# Single edits to a nanobody against the DRBM domain of ribonuclease 3

Target, the DRBM domain of Corynebacterium glutamicum ribonuclease 3: DWKTTLQEELAQRKRPMAEYSATSVGPDHDLVFTAIVTLEGEEMGRGEGPNKKLAEQEAAHQAFRKLRE

Starting nanobody (VHH): QVQLVESGGGSVQAGGSLRLSCAASGYTSSTAYMGWFRQAPGKEREGVAALAMVSGRTYYADSVKGRFTVSLDNAKNTVYLQMNSLKPEDTALYYCAALVFERVGPYTYEPRLYWGQGTQVTVSA

Folding the sequences together gives this model.
């Protein structure tokens, strides 16, 4: 779970919790969710998925990779 | 603030084509979707086409599938709507829209929908 992994990494770095926002588009049978994750007000990751959970996990994954660069 | 400027509207006979353009300016890096809505006289505004900005995936209303194509030119921050095989029923005021994650608190973002002023499309029988 990339949201949990990101939160553990932030805690190790003594940084505040990540914040998520999500929205969707499309017909009821084919929704696409887009989510962003921000760290202290800065967008650090963005993802898309068939539901909110998966879009947020993709956003968290991207943010985790940016933290490790 | 996001600003959207539409162009390309006009009059055409049934069976014809038009291409609408929507130039976006302002804070577009947080845009989740861009798309097109239309409103005919006496009717509610309806979604026509949308483009997801991360994947480039497109969505269309059933009434326009196979006839309309939405696309993006990232270099110009411009989204297009190619409208082919136009019918009198497509007559409407067409609006560009952008759904943007906007900061509403120190750490809080919410999606917000921005609209252009609209461009008229008229299709004669």
């Amino acid at each position: 779970d990339w949201k949990t992994t990101l939160q553990e990494e932030l805690a190790q770095r003594k940084r505040p919790m990540a914040e998520y926002s999500a929205t969707s588009v499309g017909p009821d049978h084919d929704l696409v969710f887009t989510a962003i994750v921000t760290l202290e007000g800065e967008e650090m990751g963005r993802g898309e998925g068939p539901n909110k959970k998966l879009a947020e996990q993709e956003a968290a994954h991207q943010a985790f990779r940016k933290l490790r660069e | 603030q996001v600003q959207l400027v539409e162009s390309g509207g006009g009059s055409v006979q049934a069976g014809g084509s038009l291409r609408l353009s929507c130039a976006a300016s302002g804070y577009t890096s947080s845009t989740a979707y861009m798309g097109w809505f239309r409103q005919a006289p006496g009717k509610e505004r309806e979604g026509v086409a949308a483009l997801a900005m991360v994947s480039g995936r497109t969505y269309y209303a059933d009434s326009v599938k196979g006839r309309f194509t939405v696309s993006l030119d990232n270099a110009k921050n411009t989204v297009y709507l190619q409208m082919n095989s136009l019918k009198p029923e497509d007559t409407a005021l067409y609006y560009c829209a952008a759904l943007v994650f906007e900061r509403v608190g120190p750490y809080t973002y919410e999606p917000r929908l921005y609209w252009g002023q609209g461009t008229q499309v008229t299709v004669s029988a």

The site spans the target's strands, including Ser21–Val25, Val32–Thr38 and Arg46–Glu48, and the loops bearing Asp30 and Glu40. Numbering is sequential along each chain, not by an antibody scheme. All structures and effects of edits are computed predictions, not measurements.

## 1. T31I

Thr31 in CDR1 hydrogen-bonds through its backbone to target Arg46. Judged against the starting design, the mutant's predicted hold is looser. No reliable pose emerges, and since isoleucine has the same backbone, the old contact does not explain the loss.

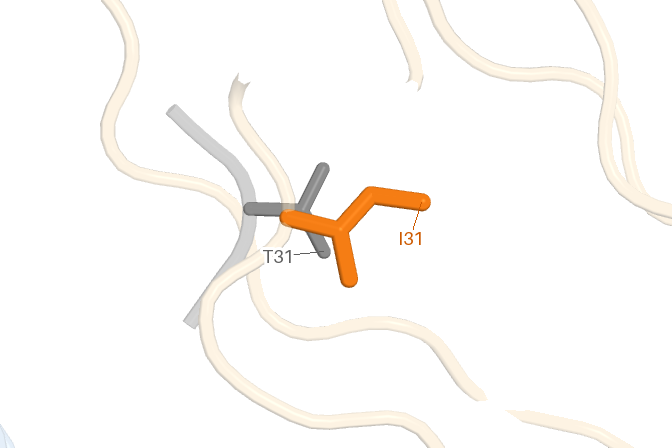
T31I, with the old side chain gray and the new one orange; target residues, blue in these close-ups, are too distant to appear. Only one of the repeated predictions is pictured each time, with dashes for its possible hydrogen bonds; the text follows the consensus of the predictions, so the two can differ.

## 2. Y107H

Tyr107 in CDR3 rests against target Glu40. The edit leaves the predicted interaction about the same. Histidine keeps that contact and hydrogen-bonds to the target's Gly41 backbone, while binder Tyr59 leaves target Gly26. A smaller ring apparently suffices beside this loop.

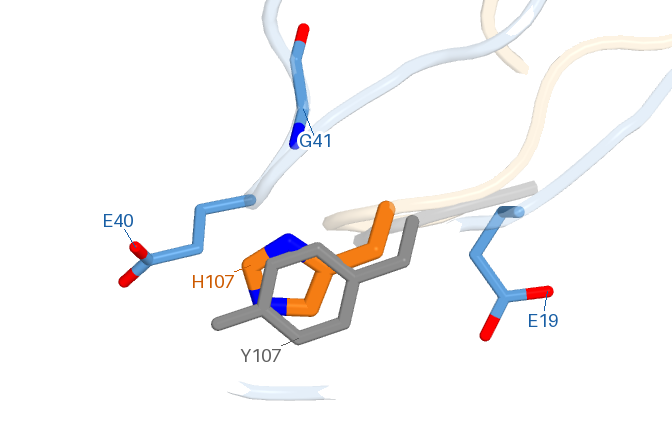
Y107H with target Glu19, Glu40 and Gly41.

## 3. A52R

Ala52 in CDR2 only grazes target Glu48. Predicted binding is far weaker than for the incumbent, the best design so far. The mutant cannot be placed with confidence. Arginine could in principle pair with glutamate, but probably lacks room here.

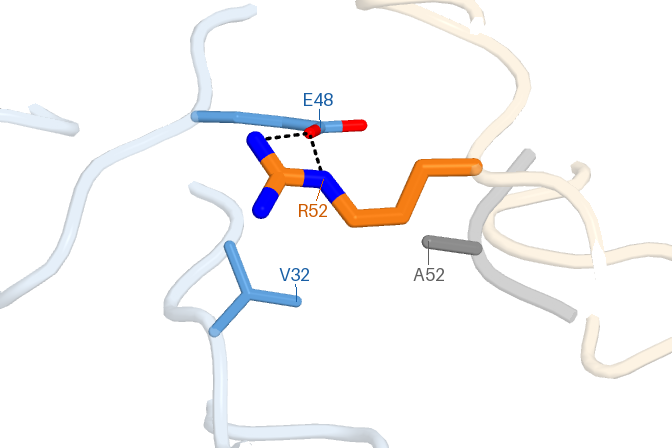
A52R with target Val32 and Glu48.

## 4. Y33T

Tyr33 in CDR1 lies against target Thr23, Ser24, Val25 and Thr34, hydrogen-bonding to Thr34 and to backbone at Thr23, Val32 and Thr34. In the prediction, the mutant looks like an even trade. Threonine keeps only a hydrogen bond to Thr34, and the pose shifts. New contacts, including binder Phe37 against target Val25, may compensate.

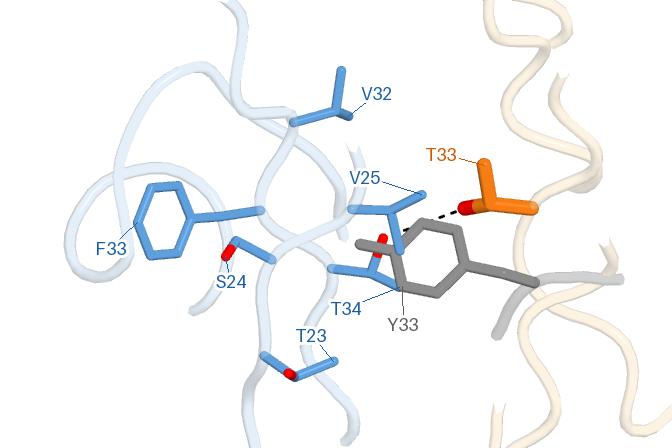
Y33T with target Thr23–Val25 and Val32–Thr34.

## 5. A52P

Ala52 makes only its glancing contact with target Glu48. Against the incumbent, the mutant's modelled hold is firmer, and A52P is carried forward. Proline presses on target Val32 and Glu48, and binder Lys65 gains a salt bridge to target Asp30, although CDR1 loses some contacts. The compact ring plausibly fills a small gap and stiffens CDR2.

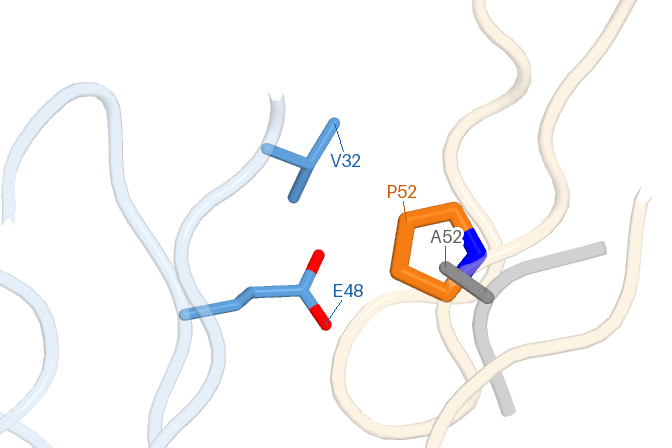
A52P with target Val32 and Glu48.

## 6. Y59T

Tyr59 in CDR2 now lies against target Pro27, Asp30 and Val32. The edit leaves the computed interaction essentially unchanged, so tyrosine stays. Threonine touches only Asp30, and binder Lys65 loses its salt bridge, suggesting that neither the ring nor that bridge is essential.

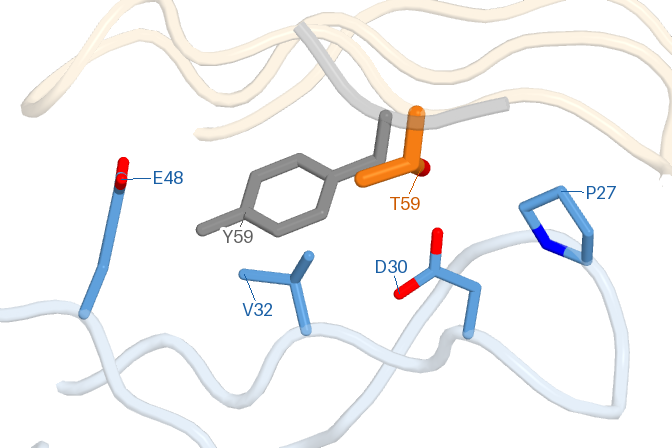
Y59T with target Pro27, Asp30, Val32 and Glu48.

## 7. L113Q

Leu113 in CDR3 has no persistent target contact. Predicted binding falls far below the incumbent's. Glutamine makes no lasting contact either, so the interface offers no explanation. Leucine may support the shape of CDR3 through nonpolar packing within the nanobody.

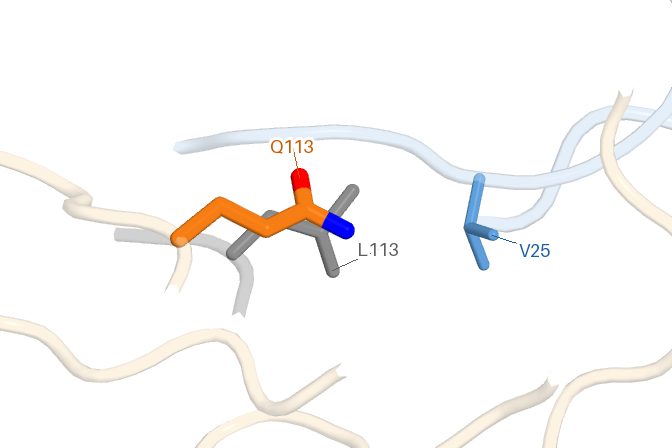
L113Q with target Val25.

## 8. A50P

Ala50 in CDR2 brushes target Gly26 and Pro27. The mutant looks like a step backward in the model. Proline grazes only Gly26, while binder Pro52 loses target Val32 and the Lys65 salt bridge breaks. Lacking a backbone NH, proline may distort the approach to the CDR2 loop.

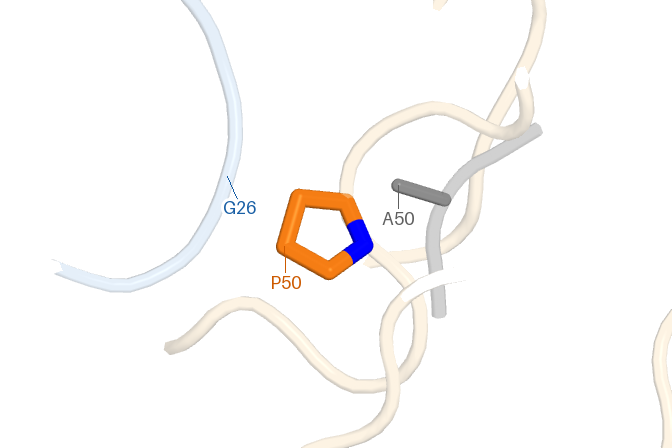
A50P with target Gly26, the old binder superposed on the new pose.

## 9. L99N

Leu99 in CDR3 sits against target Thr23 and Val25. The mutant's predicted grip is firmer than the incumbent's, and L99N is retained. Asparagine keeps the Thr23 contact and adds a hydrogen bond to it, so an amide probably suits this hydroxyl-bearing neighbor better. Among other rearrangements, binder Ala50 reaches target Val25 and Ala32 regains target Thr34, while Pro52 leaves target Glu48.

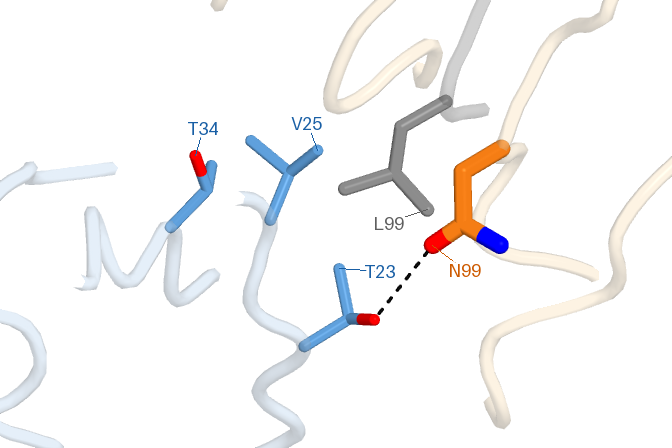
L99N with target Thr23, Val25 and Thr34.

## 10. T31I

Thr31 still bonds through its backbone to target Arg46, now in a design carrying A52P and L99N. This time the edit leaves the predicted interaction intact, without improving it, and is not kept. Isoleucine preserves the backbone bond. The intervening edits may have made the pose more tolerant.

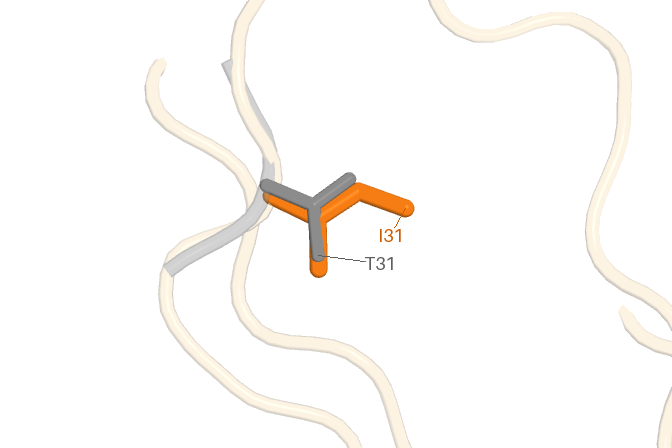
T31I, with no target residue near enough to draw.

## 11. Y33W

Tyr33 by now rests only on target Val25. Modelled binding is level with the incumbent's. Tryptophan keeps that contact and adds a hydrogen bond to the target's Ser24 backbone. Together with Y33T, this suggests a position tolerant of very different sizes.

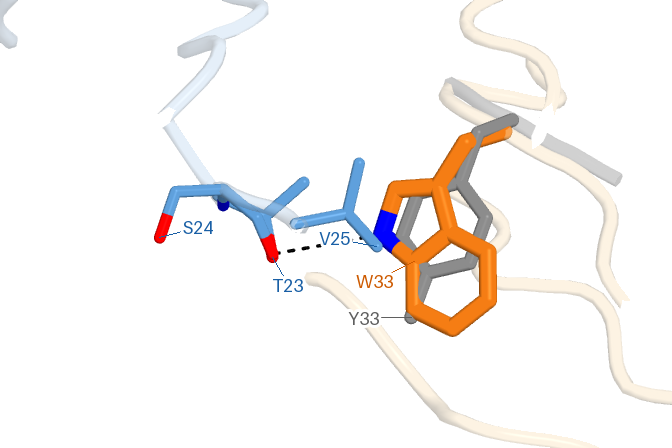
Y33W with target Thr23, Ser24 and Val25.

## 12. Y59T

With Asn99 in place, Tyr59 lies against target Gly26 and Pro27. The mutant looks like an improvement in the prediction, and Y59T is adopted. Threonine contacts target Val25 and Val32 and hydrogen-bonds to the side chain and backbone of Asp30. Framework Asp62 also gains a hydrogen bond to target His29. A shorter side chain may let the binder settle against this loop, a benefit not seen before L99N.

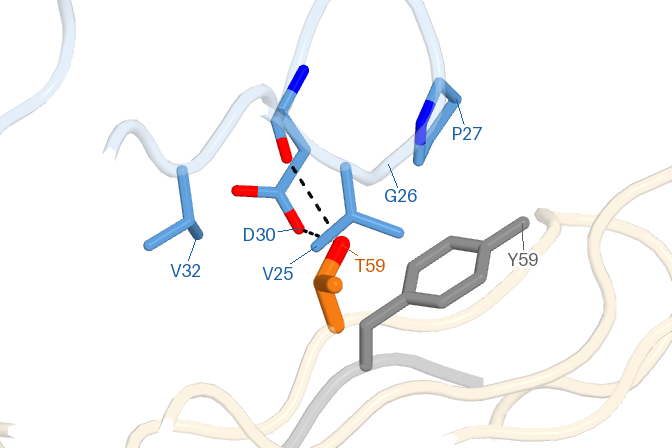
Y59T with target Val25, Gly26, Pro27, Asp30 and Val32.

## 13. R57N

Arg57 in CDR2 forms a salt bridge with target Asp30. Relative to the incumbent, the mutant's computed hold is looser. Asparagine finds no stable partner, and binder Thr59 loses target Val25 and Val32. Arginine's reach and positive charge probably help secure this acidic loop.

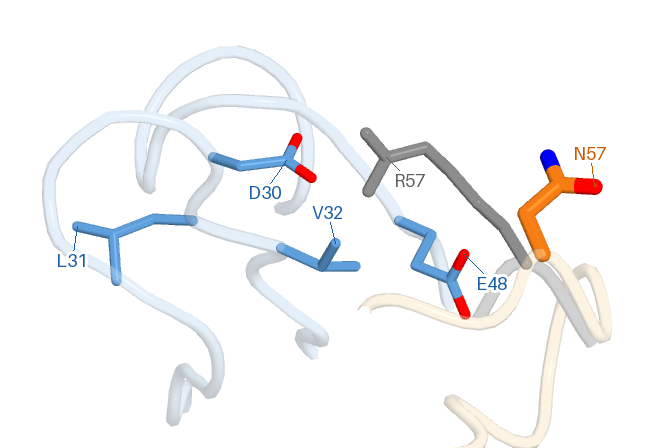
R57N with target Asp30, Leu31, Val32 and Glu48.

## 14. F101Y

Phe101 in CDR3 lies across two target strands, at Ser21–Thr23 and Thr34–Ile36. The edit greatly weakens the predicted interaction. Tyrosine hydrogen-bonds to Thr34 and to the backbone of Thr34 and Ala35, but no longer packs against Thr23 or Thr34. Binder Thr59 also loses its bonds to target Asp30. The added hydroxyl likely disturbs a close fit, at a cost the new bonds cannot repay.

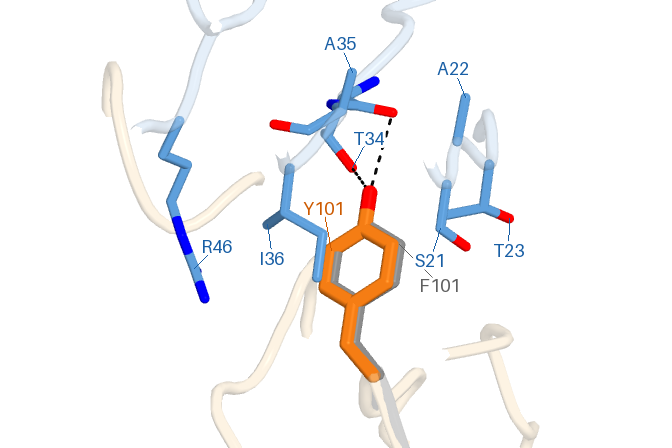
F101Y with target Ser21–Thr23, Thr34–Ile36 and Arg46.

## 15. F101M

Phe101 again starts on the patch formed by target Ser21–Thr23 and Thr34–Ile36. Expected binding is far weaker than the incumbent's, and no dependable pose is found. Methionine is nonpolar but flexible, so the patch seems to require phenylalanine's flat shape as well as its hydrophobicity.

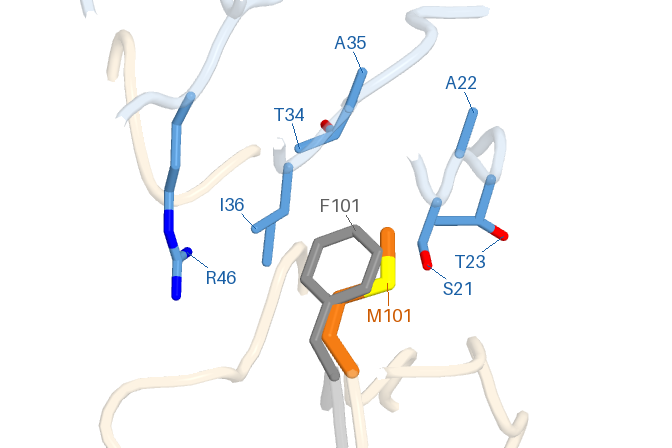
F101M with target Ser21–Thr23, Thr34–Ile36 and Arg46.

## 16. Y107W

Tyr107 touches target Glu40 and bonds through its own backbone to target Thr38. The mutant looks like a draw in the model. Tryptophan keeps both contacts, reaches target Pro16 and Gly41, and hydrogen-bonds to the Glu40 backbone. As with histidine, ring size seems to matter little at this edge.

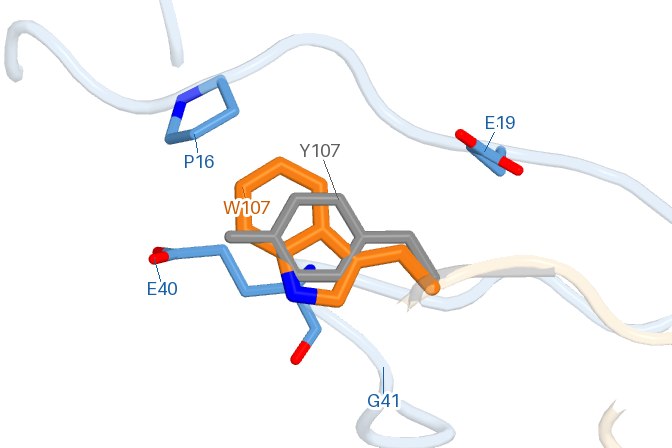
Y107W with target Pro16, Glu19, Glu40 and Gly41.

## 17. M53L

Met53 in CDR2 just skims target Glu48. The mutant's predicted hold is neither firmer nor looser than the incumbent's. Leucine has no regular target contact, though binder Thr108 gains a hydrogen bond to target Glu19. The side chain at 53 probably contributes little.

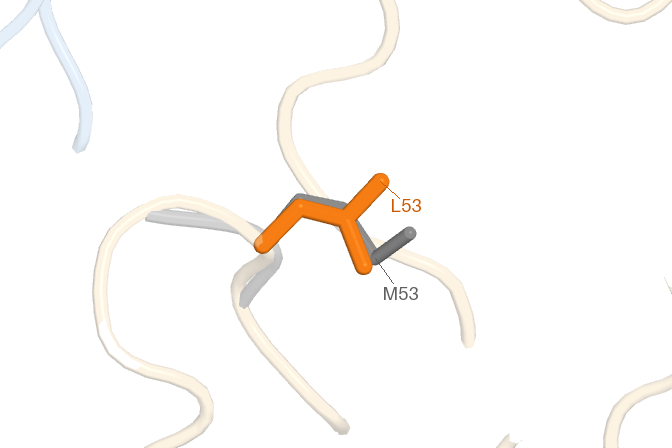
M53L, with no target residue near enough to draw.

## 18. T59V

Thr59 contacts target Val25 and Val32 and hydrogen-bonds to target Asp30. The edit leaves the modelled interaction much as it was, and threonine stays. Valine, similar in shape but lacking the hydroxyl, touches only target Gly26. The earlier gain at 59 may therefore owe more to a small, branched side chain than to hydrogen bonds.

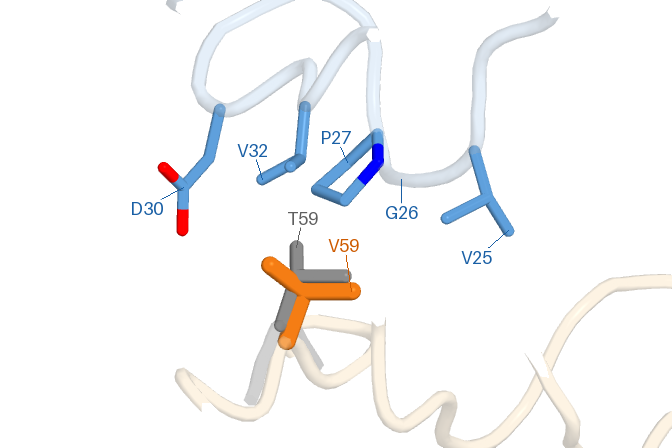
T59V with target Val25, Gly26, Pro27, Asp30 and Val32.

## The final design and what the target favors

The best design carries A52P/Y59T/L99N. Its interface is confidently modelled, and its predicted binding is far stronger than that of the starting nanobody.

Final sequence: QVQLVESGGGSVQAGGSLRLSCAASGYTSSTAYMGWFRQAPGKEREGVAALPMVSGRTTYADSVKGRFTVSLDNAKNTVYLQMNSLKPEDTALYYCAANVFERVGPYTYEPRLYWGQGTQVTVSA

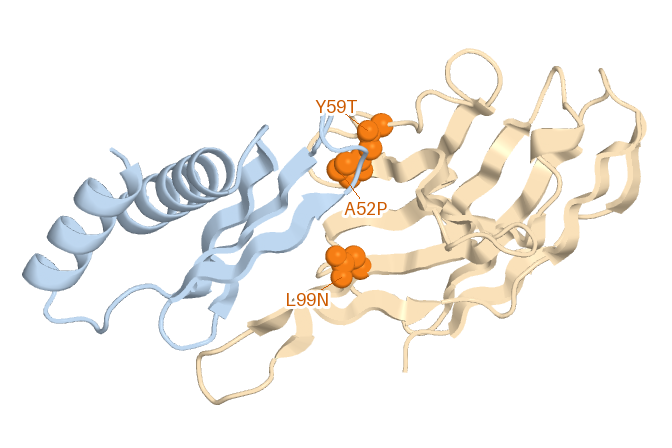
The final complex, with the target pale blue, the binder pale orange and the side chains changed from the start shown as orange spheres.

On the target's strands, the predictions favor phenylalanine at binder position 101, spanning target Ser21–Thr23 and Thr34–Ile36, and asparagine at 99 to hydrogen-bond with target Thr23. Binder Tyr109 extends the interface over target Ile36, Thr38 and Gly41, while CDR1 backbone meets target Arg46 and binder Ser55 meets target Glu48, although Tyr109 and Ser55 are untested.

Around target Asp30 and Val32, the predictions favor a long, positive side chain at binder position 57, a compact proline at 52 and, once Asn99 is present, a small branched residue at 59. Binder positions 33, 53 and 107 tolerate the replacements tried, and extra contacts there bring no predicted gain.

The predictions disfavor tyrosine or methionine at 101, arginine at 52, proline at 50, asparagine at 57 and glutamine at 113, even though 113 has no lasting target contact. Isoleucine at 31 is at best neutral. Its effect, like that of threonine at 59, depends on the rest of the design.